# Substitutions in a minibinder against a tetrahydrofolate dehydrogenase/cyclohydrolase

The target was a eukaryotic tetrahydrofolate dehydrogenase/cyclohydrolase NAD(P)-binding domain-containing protein.

Target sequence: MDGEKILSVVSLDKDVDGFHPLNIGNLAMRGREPLFVPCTPKGCIELLLRSNVEIMGKNAVVIGRSNIVGLPTSLLLQRHHATVTTVHAFSKNPDTVTREADIVVSAAGVANLVRGSWLKPGAVVIDVGTNPVEDPNSEHGYTLTGDVCYEEAVRVVSAITPVPGGVGPMTVAMLLSNTLDSAKKAYRFT

Starting binder: MRRGRRRFTDEEIERLAREYLRRRLRGYFPGPDEYIDWAIRRVLRGMDRRTLQALARFIYERLQ

Predicted structure:
């Protein structure tokens, strides 16, 4: 009877993760609501909220401007009333720019790019990077490292997400929560 | 149609979740497969059995 519900898998591949240009446009525009909030950026915001980090009025730096993480994270932070600066590979003096931030989200995909000297004392750091680094002594020959040099940053900042164990599990949680919500709607027909 | 009360094993639930996540993230989940597997297990471990079964059934139907 309702075979079209099964076909929603195709629709999911096209826009349900919130990456469709119209969805990103709605995310960027005041007074508009996106159909879906992208799960990794949503997870970044959720980590800040769960940590009691005030976003409104804060200086935020997002390192990276990919369509799937950096860009939508910048837009979400802006929707939460942060002053947002995008840093990327062509930015001059990215360390000086980043040091002004109360909140840093790094999604550059470069191991240990962000040094402790880039960070304002008391800043909050969300490290989205999951960069394999060769480690012959480990079980798989590598370990996962974030974009942020954790050993240096932890001496400066007030909070930092670990890699692994930070953004990744939160992204999975956000996507599965959205999936469960969709299942509830599908079975209720409300 | 008959909606069978299929129960999914823990292994099947993990496999379904992994396939679903990869489709939804379009292969852009940052990190190697071992990290994805670890993250999935961490999240699923926090769910009760009834919720796990409902999630698995929902995903299974959507992947068909």
């Amino acid at each position: 009877m309702d075979g079209e519900k099964i076909l929603s898998v195709v629709s999911l591949d096209k826009d349900v993760d919130g990456f469709h240009p119209l969805n990103i446009g709605n995310l960027a525009m005041r007074g508009r609501e996106p159909l879906f909030v992208p799960c990794t950026p949503k997870g970044c915001i959720e980590l800040l909220l769960r940590s009691n980090v005030e976003i409104m009025g804060k200086n935020a730096v997002v390192i990276g401007r990919s369509n799937i993480v950096g860009l939508p994270t910048s837009l979400l932070l802006q929707r939460h009333h942060a002053t947002v600066t995008t840093v990327h590979a062509f930015s001059k003096n990215p360390d000086t720019v980043t040091r002004e931030a109360d909140i840093v989200v790094s999604a550059a995909g470069v191991a240990n790019l962000v040094r402790g000297s880039w960070l304002k004392p008391g800043a909050v750091v969300i490290d989205v990077g999951t960069n394999p680094v060769e480690d012959p002594n480990s079980e798989h020959g590598y370990t996962l490292t974030g974009d942020v040099c954790y050993e240096e940053a932890v001496r400066v900042v007030s909070a930092i997400t670990p890699v692994p164990g930070g953004v990744g599990p939160m992204t999975v949680a956000m996507l599965l929560s959205n999936t469960l919500d969709s299942a509830k709607k599908a079975y209720r027909f409300t | 149609m008959r909606r069978g009360r299929r129960r999914f094993t823990d292994e099947e639930i993990e496999r379904l979740a992994r396939e679903y996540l990869r489709r939804r993230l379009r292969g852009y989940f940052p990190g190697p497969d071992e990290y994805i597997d670890w993250a999935i297990r961490r999240v699923l471990r926090g769910m009760d059995r009834r919720t796990l079964q409902a999630l698995a059934r929902f995903i299974y139907e959507r992947l068909q």

Every structure and effect described here comes from a computed assessment of the interface, not from measurement.

## Trial 1: P to M at position 32, A to E at position 39

Introducing these substitutions gave looser predicted binding than the starting design, which remained the reference. In binder helix 2, P32 had rested against target Y142 and L144, and A39 against target P169 and V172. The variant could not be placed reliably. A charge against that nonpolar patch may have been costly, but neither substitution was tested alone.

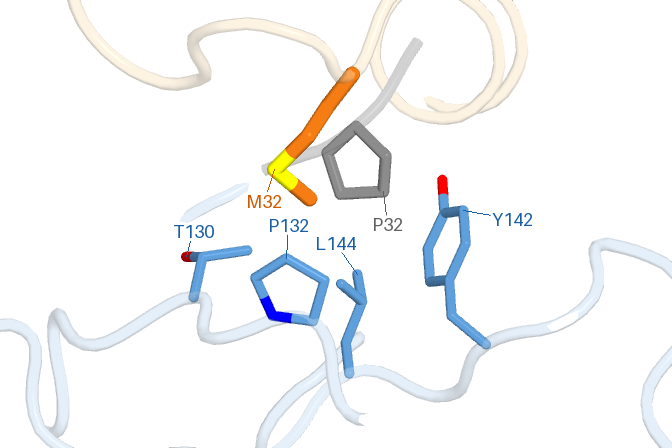
P to M at position 32 near target T130, P132, Y142 and L144, with the old side chain gray, the new one orange and target residues blue. Here and below, any dashes link polar atoms that lie close in one sampled model; the text goes by what most predictions agree on, which may be fewer bonds.

## Trial 2: A to K at position 39, E to M at position 61

This pair loosened the binder's modelled hold and was dropped. Again there was no trustworthy pose. Lysine put a long, charged side chain where A39 had met target P169 and V172, while methionine removed the group through which E61, in helix 3, had hydrogen-bonded to target Y187. Either could have been responsible.

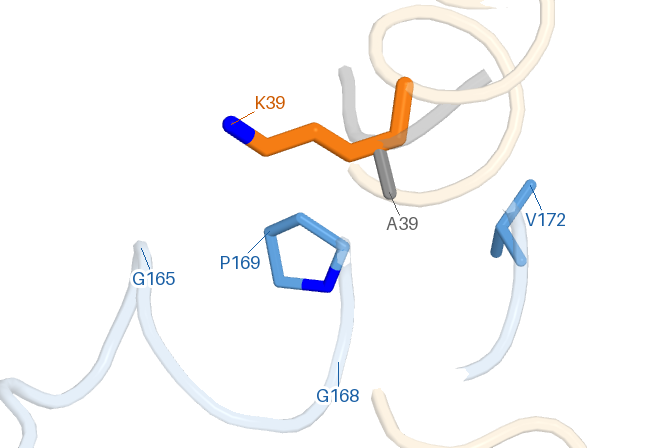
A to K at position 39, with target G165, G168, P169 and V172.

## Trial 3: V to L at position 43

With leucine here, predicted binding went up, and the variant became the reference. In helix 2, V43 had touched target V172, A173 and L176. L43 kept the last two, and the binder shifted.

Binder L25 reached target V172 as L21 left it, Y28 moved from target I68 to T171, and P30 traded a backbone hydrogen bond to target T130 for packing against L144. The benefit may have come from this reseating more than from the leucine's own contacts.

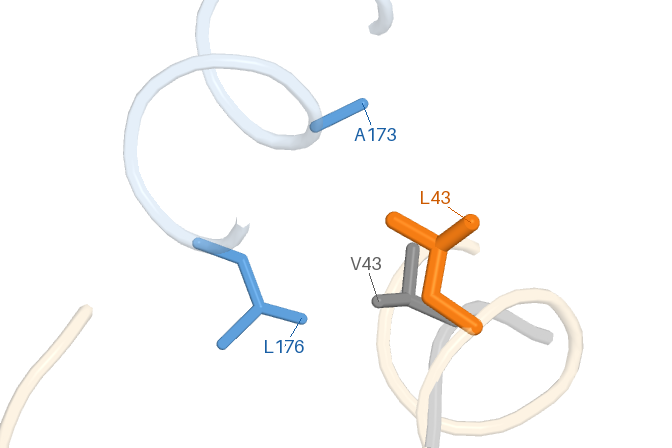
V to L at position 43 beside target A173 and L176, with the old binder laid onto the new pose.

## Trial 4: G to R at position 27

With this substitution included, the binder was predicted to fall far short of the reference, so glycine stayed. G27, in the loop after helix 1, had no consistent target contact, and the variant had no dependable pose, leaving the result unexplained by contacts. Possibly the loop needed a backbone shape that glycine adopts more easily.

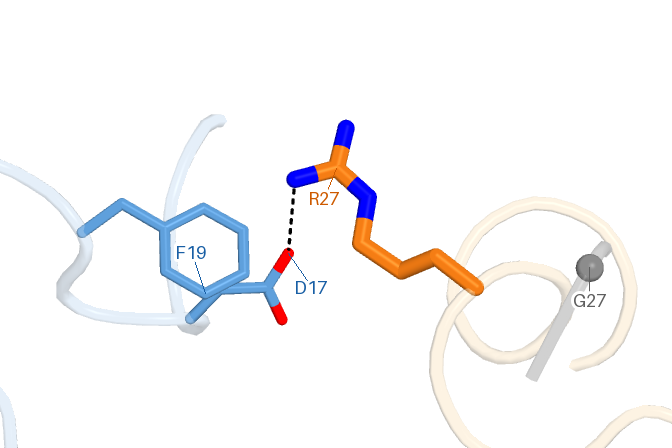
G to R at position 27, with target D17 and F19.

## Trial 5: Y to R at position 28

The modelled verdict on this variant was beneficial, and it became the reference. Loop residue Y28 had hydrogen-bonded to target D17 and leaned on T171. R28 formed a salt bridge with D17, and a positive partner plausibly suited that carboxylate better than a neutral one. Farther away, binder L43, L44 and T51 gained contacts with target S177, L180 and K184, respectively.

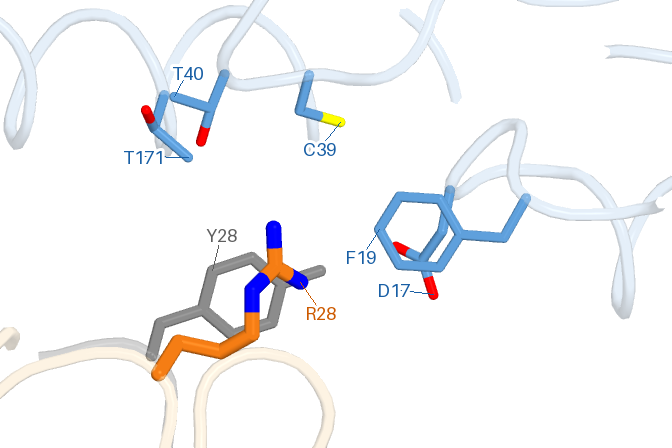
Y to R at position 28, with target D17, F19, C39, T40 and T171.

## Trial 6: Y to K at position 20, A to Q at position 54

Introducing both gave much looser predicted binding, and neither was kept. Y20 in helix 1 had packed against target T179, and A54 in helix 3 against target Y187. No credible pose emerged. Losing the aromatic ring or enlarging the alanine could each have disturbed the fit.

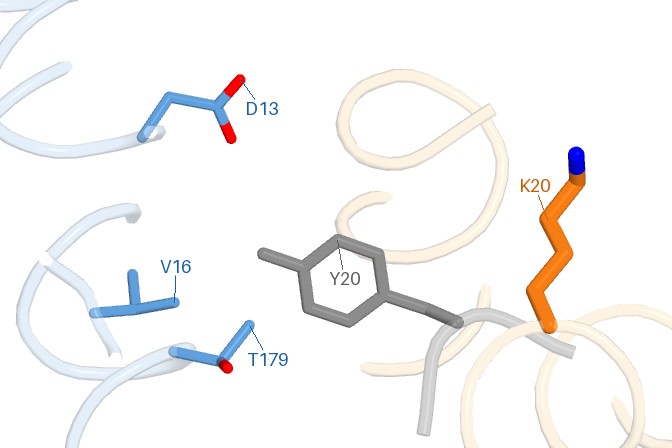
Y to K at position 20, with target D13, V16 and T179.

## Trial 7: A to L at position 54

Leucine loosened the computed hold, so the reference stood. L54 kept alanine's contact with target Y187 and added A183 and K184. Other contacts formed too, but in helix 2, binder Y35 lost target V172 and A39 lost A173. Extra bulk on helix 3 may have tilted helix 2 out of its seat, so touching more of the target locally was no guarantee of improvement.

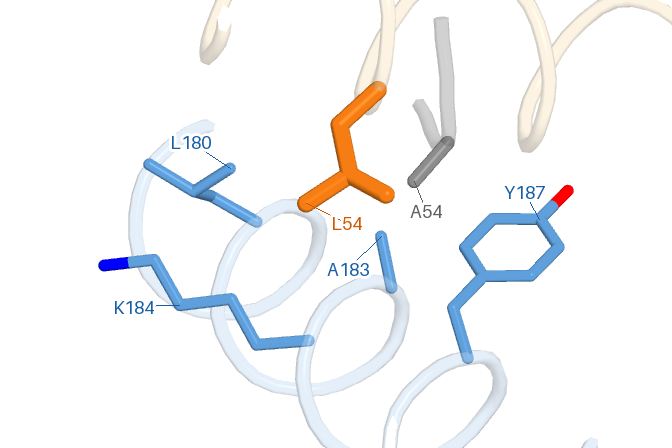
A to L at position 54, with target L180, A183, K184 and Y187.

## Trial 8: L to T at position 21

Predicted binding went down sharply with threonine, which was discarded. L21 in helix 1 had lain against target L175 and L176, whereas T21 touched V172 and L175. The binder shifted, and its Y35 and A39 again lost target V172 and A173. A shorter, partly polar side chain probably filled this greasy surface poorly.

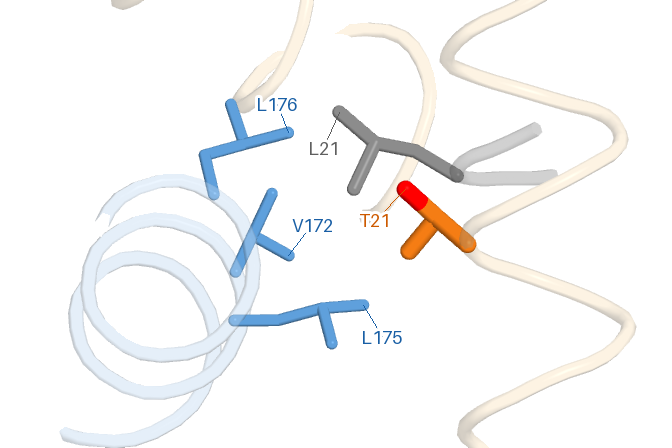
L to T at position 21, with target V172, L175 and L176.

## Trial 9: R to F at position 62

Carrying phenylalanine here, the binder was expected to underperform the reference by a wide margin, and arginine was retained. R62, near the end of helix 3, had only grazed target V9, and F62 found no lasting partner. Helix 1 gained contacts, while binder A39, L43 and L44 lost target A173, S177 and L180. The local contacts did not explain so large an effect.

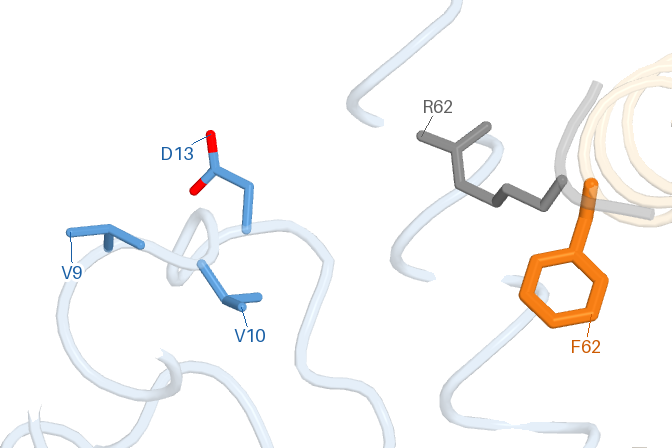
R to F at position 62, with target V9, V10 and D13.

## Trial 10: A to S at position 39

The model judged serine strongly detrimental, so alanine stayed. A39 had sat against target V172 and A173, but S39 touched only V172. Despite gains elsewhere, binder L25 and Y35 lost that valine, and W38 lost target P169. Even a small hydroxyl seemed unwelcome here. A need for a small, nonpolar residue would also fit the paired trials with glutamate and lysine.

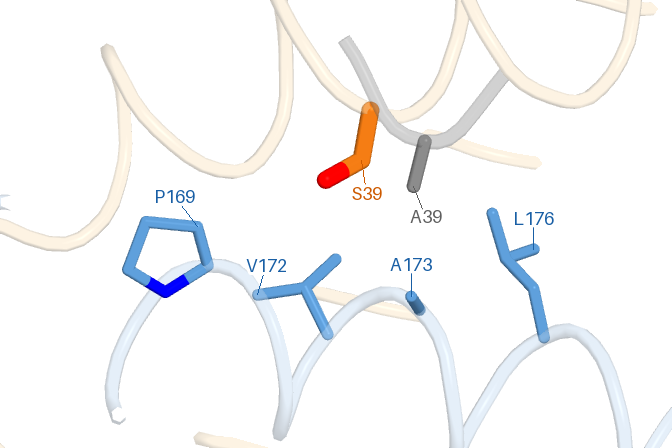
A to S at position 39, with target P169, V172, A173 and L176.

## Trial 11: L to V at position 43, F to Y at position 58

Introducing this pair gave tighter predicted binding and a new reference. The restored V43 kept target A173 and L176 but released S177. In helix 3, Y58 covered the same target residues as F58: T179, S182, A183 and A186. Binder L21, R24 and W38 gained target V172, L175 and M170, respectively, while T51 lost K184.

Neither substitution could be credited separately. Since leucine had helped earlier, the preference at position 43 may have depended on the rest of the binder, or tyrosine may have outweighed a cost of reverting.

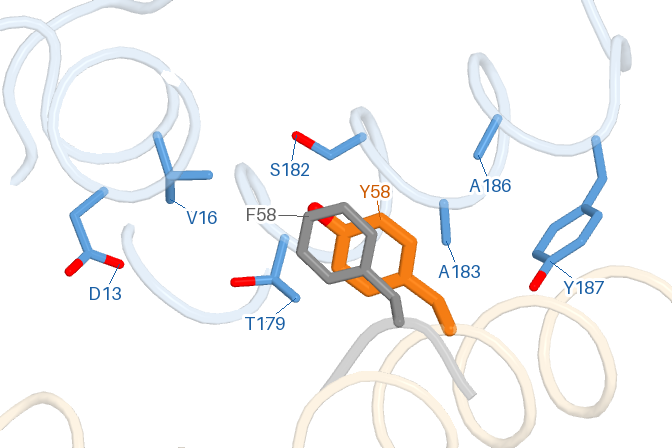
F to Y at position 58, with target D13, V16, T179, S182, A183, A186 and Y187.

## Trial 12: I to A at position 36, A to R at position 54

Together these left the predicted hold far looser and were not carried forward. I36 in helix 2 had only brushed target V172, and A54 now lay against target F189. The variant's placement was uncertain. Crowding at position 54 would fit the glutamine and leucine results, although shrinking I36 might also have weakened the binder's own core.

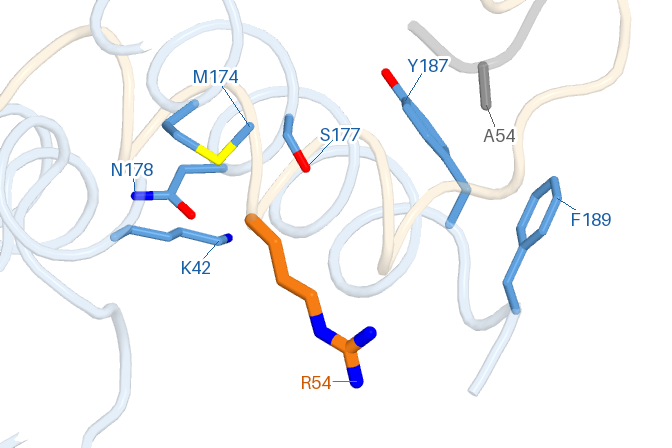
A to R at position 54 near target K42, M174, S177, N178, Y187 and F189, with the variant laid onto the earlier design's pose.

## Trial 13: E to D at position 34, Y to E at position 35

Computed binding went down with these helix 2 substitutions, and the reference was unchanged. Position 34 had no stable target contact with either side chain. Y35 had spanned target G168, P169 and V172, while E35 failed to reach the valine. That made the lost ring the likelier cause, though this pair alone could not establish it.

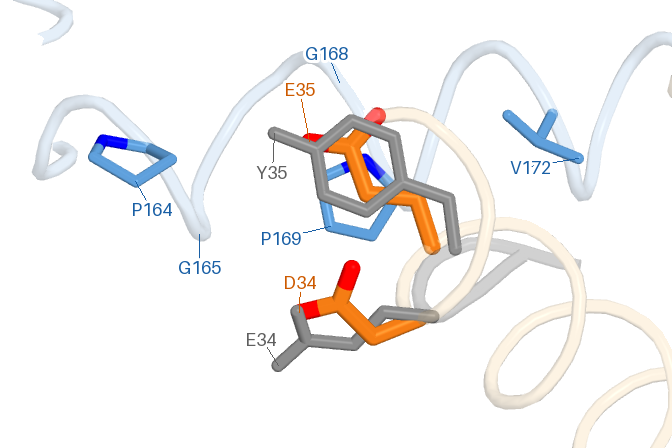
Y to E at position 35 and E to D at position 34, with target P164, G165, G168, P169 and V172.

## Trial 14: Y to E at position 35

With only this substitution, the binder was also predicted to trail the reference, so tyrosine stayed. E35 kept target P169, touched P164 and hydrogen-bonded to the backbone of G165, but gave up G168 and V172. Some contacts formed elsewhere, while binder L25 and F29 lost target V172 and W38 lost M170. The new hydrogen bond apparently could not replace a broad ring on this largely nonpolar surface.

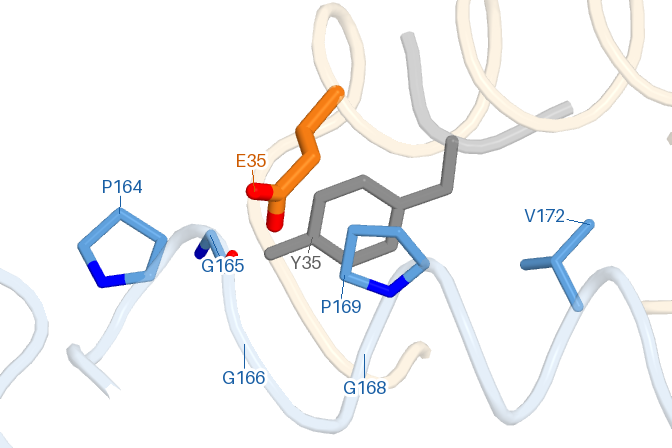
Y to E at position 35, with target P164, G165, G166, G168, P169 and V172.

## Trial 15: A to L at position 17

The predicted verdict on this variant was strongly detrimental, and it was set aside. Binder A17 in helix 1 had no regular target contact, and L17 just skimmed target L176. Alongside some gains, binder Y35, W38 and A39 lost target V172, M170 and A173, respectively. The added bulk may have disturbed how the binder's helices sat together.

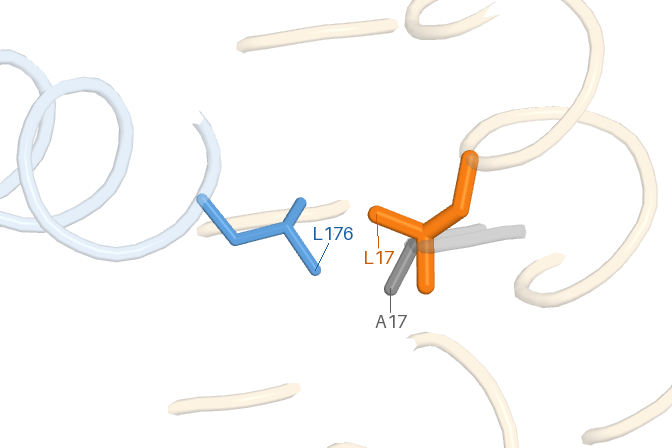
A to L at position 17, with target L176.

## The final design and what the target favored

The best design overall came from trial 11. It differed from the start only by Y to R at position 28 and F to Y at position 58, yet its predicted binding was far better and its interface was confidently modelled.

Final binder: MRRGRRRFTDEEIERLAREYLRRRLRGRFPGPDEYIDWAIRRVLRGMDRRTLQALARYIYERLQ

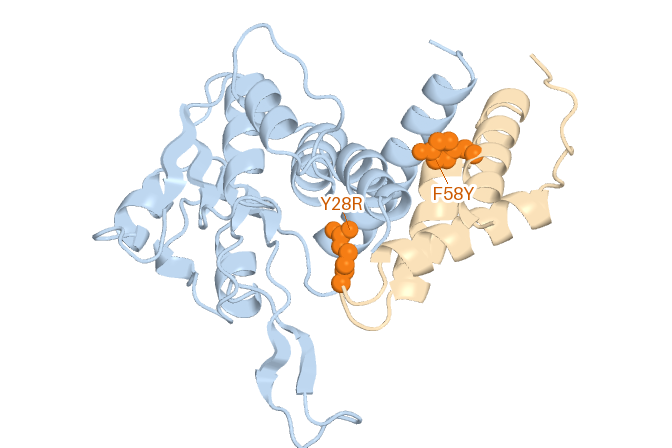
The whole final complex, with the target pale blue, the binder pale orange and the side chains that differ from the start as orange spheres.

The predictions favored nonpolar coverage of the target helix running from G168 to Y187. Binder L21 and L25 covered target V172 and L175, Y35 and W38 flanked P169, and V43 and L44 met L176. Binder Y20, L55 and Y58 gathered around target T179. Among the side chains tried, the model preferred leucine at 21, tyrosine at 35 and alanine at 39 and 54. Valine and leucine both served at 43, and either aromatic residue fitted at 58.

Polar contacts sat around the edges. Binder R24 paired with target D17, R42 with target E46 (despite nearby target R50), and E61 with target Y187. Arginine was favored at 28, although its own salt bridge was not among the final contacts.

The predictions argued against polar replacements at binder positions 21, 35 and 39, and against extra bulk at 17 and 54. They also favored keeping G27 and R62, even though both had little or no contact with the target.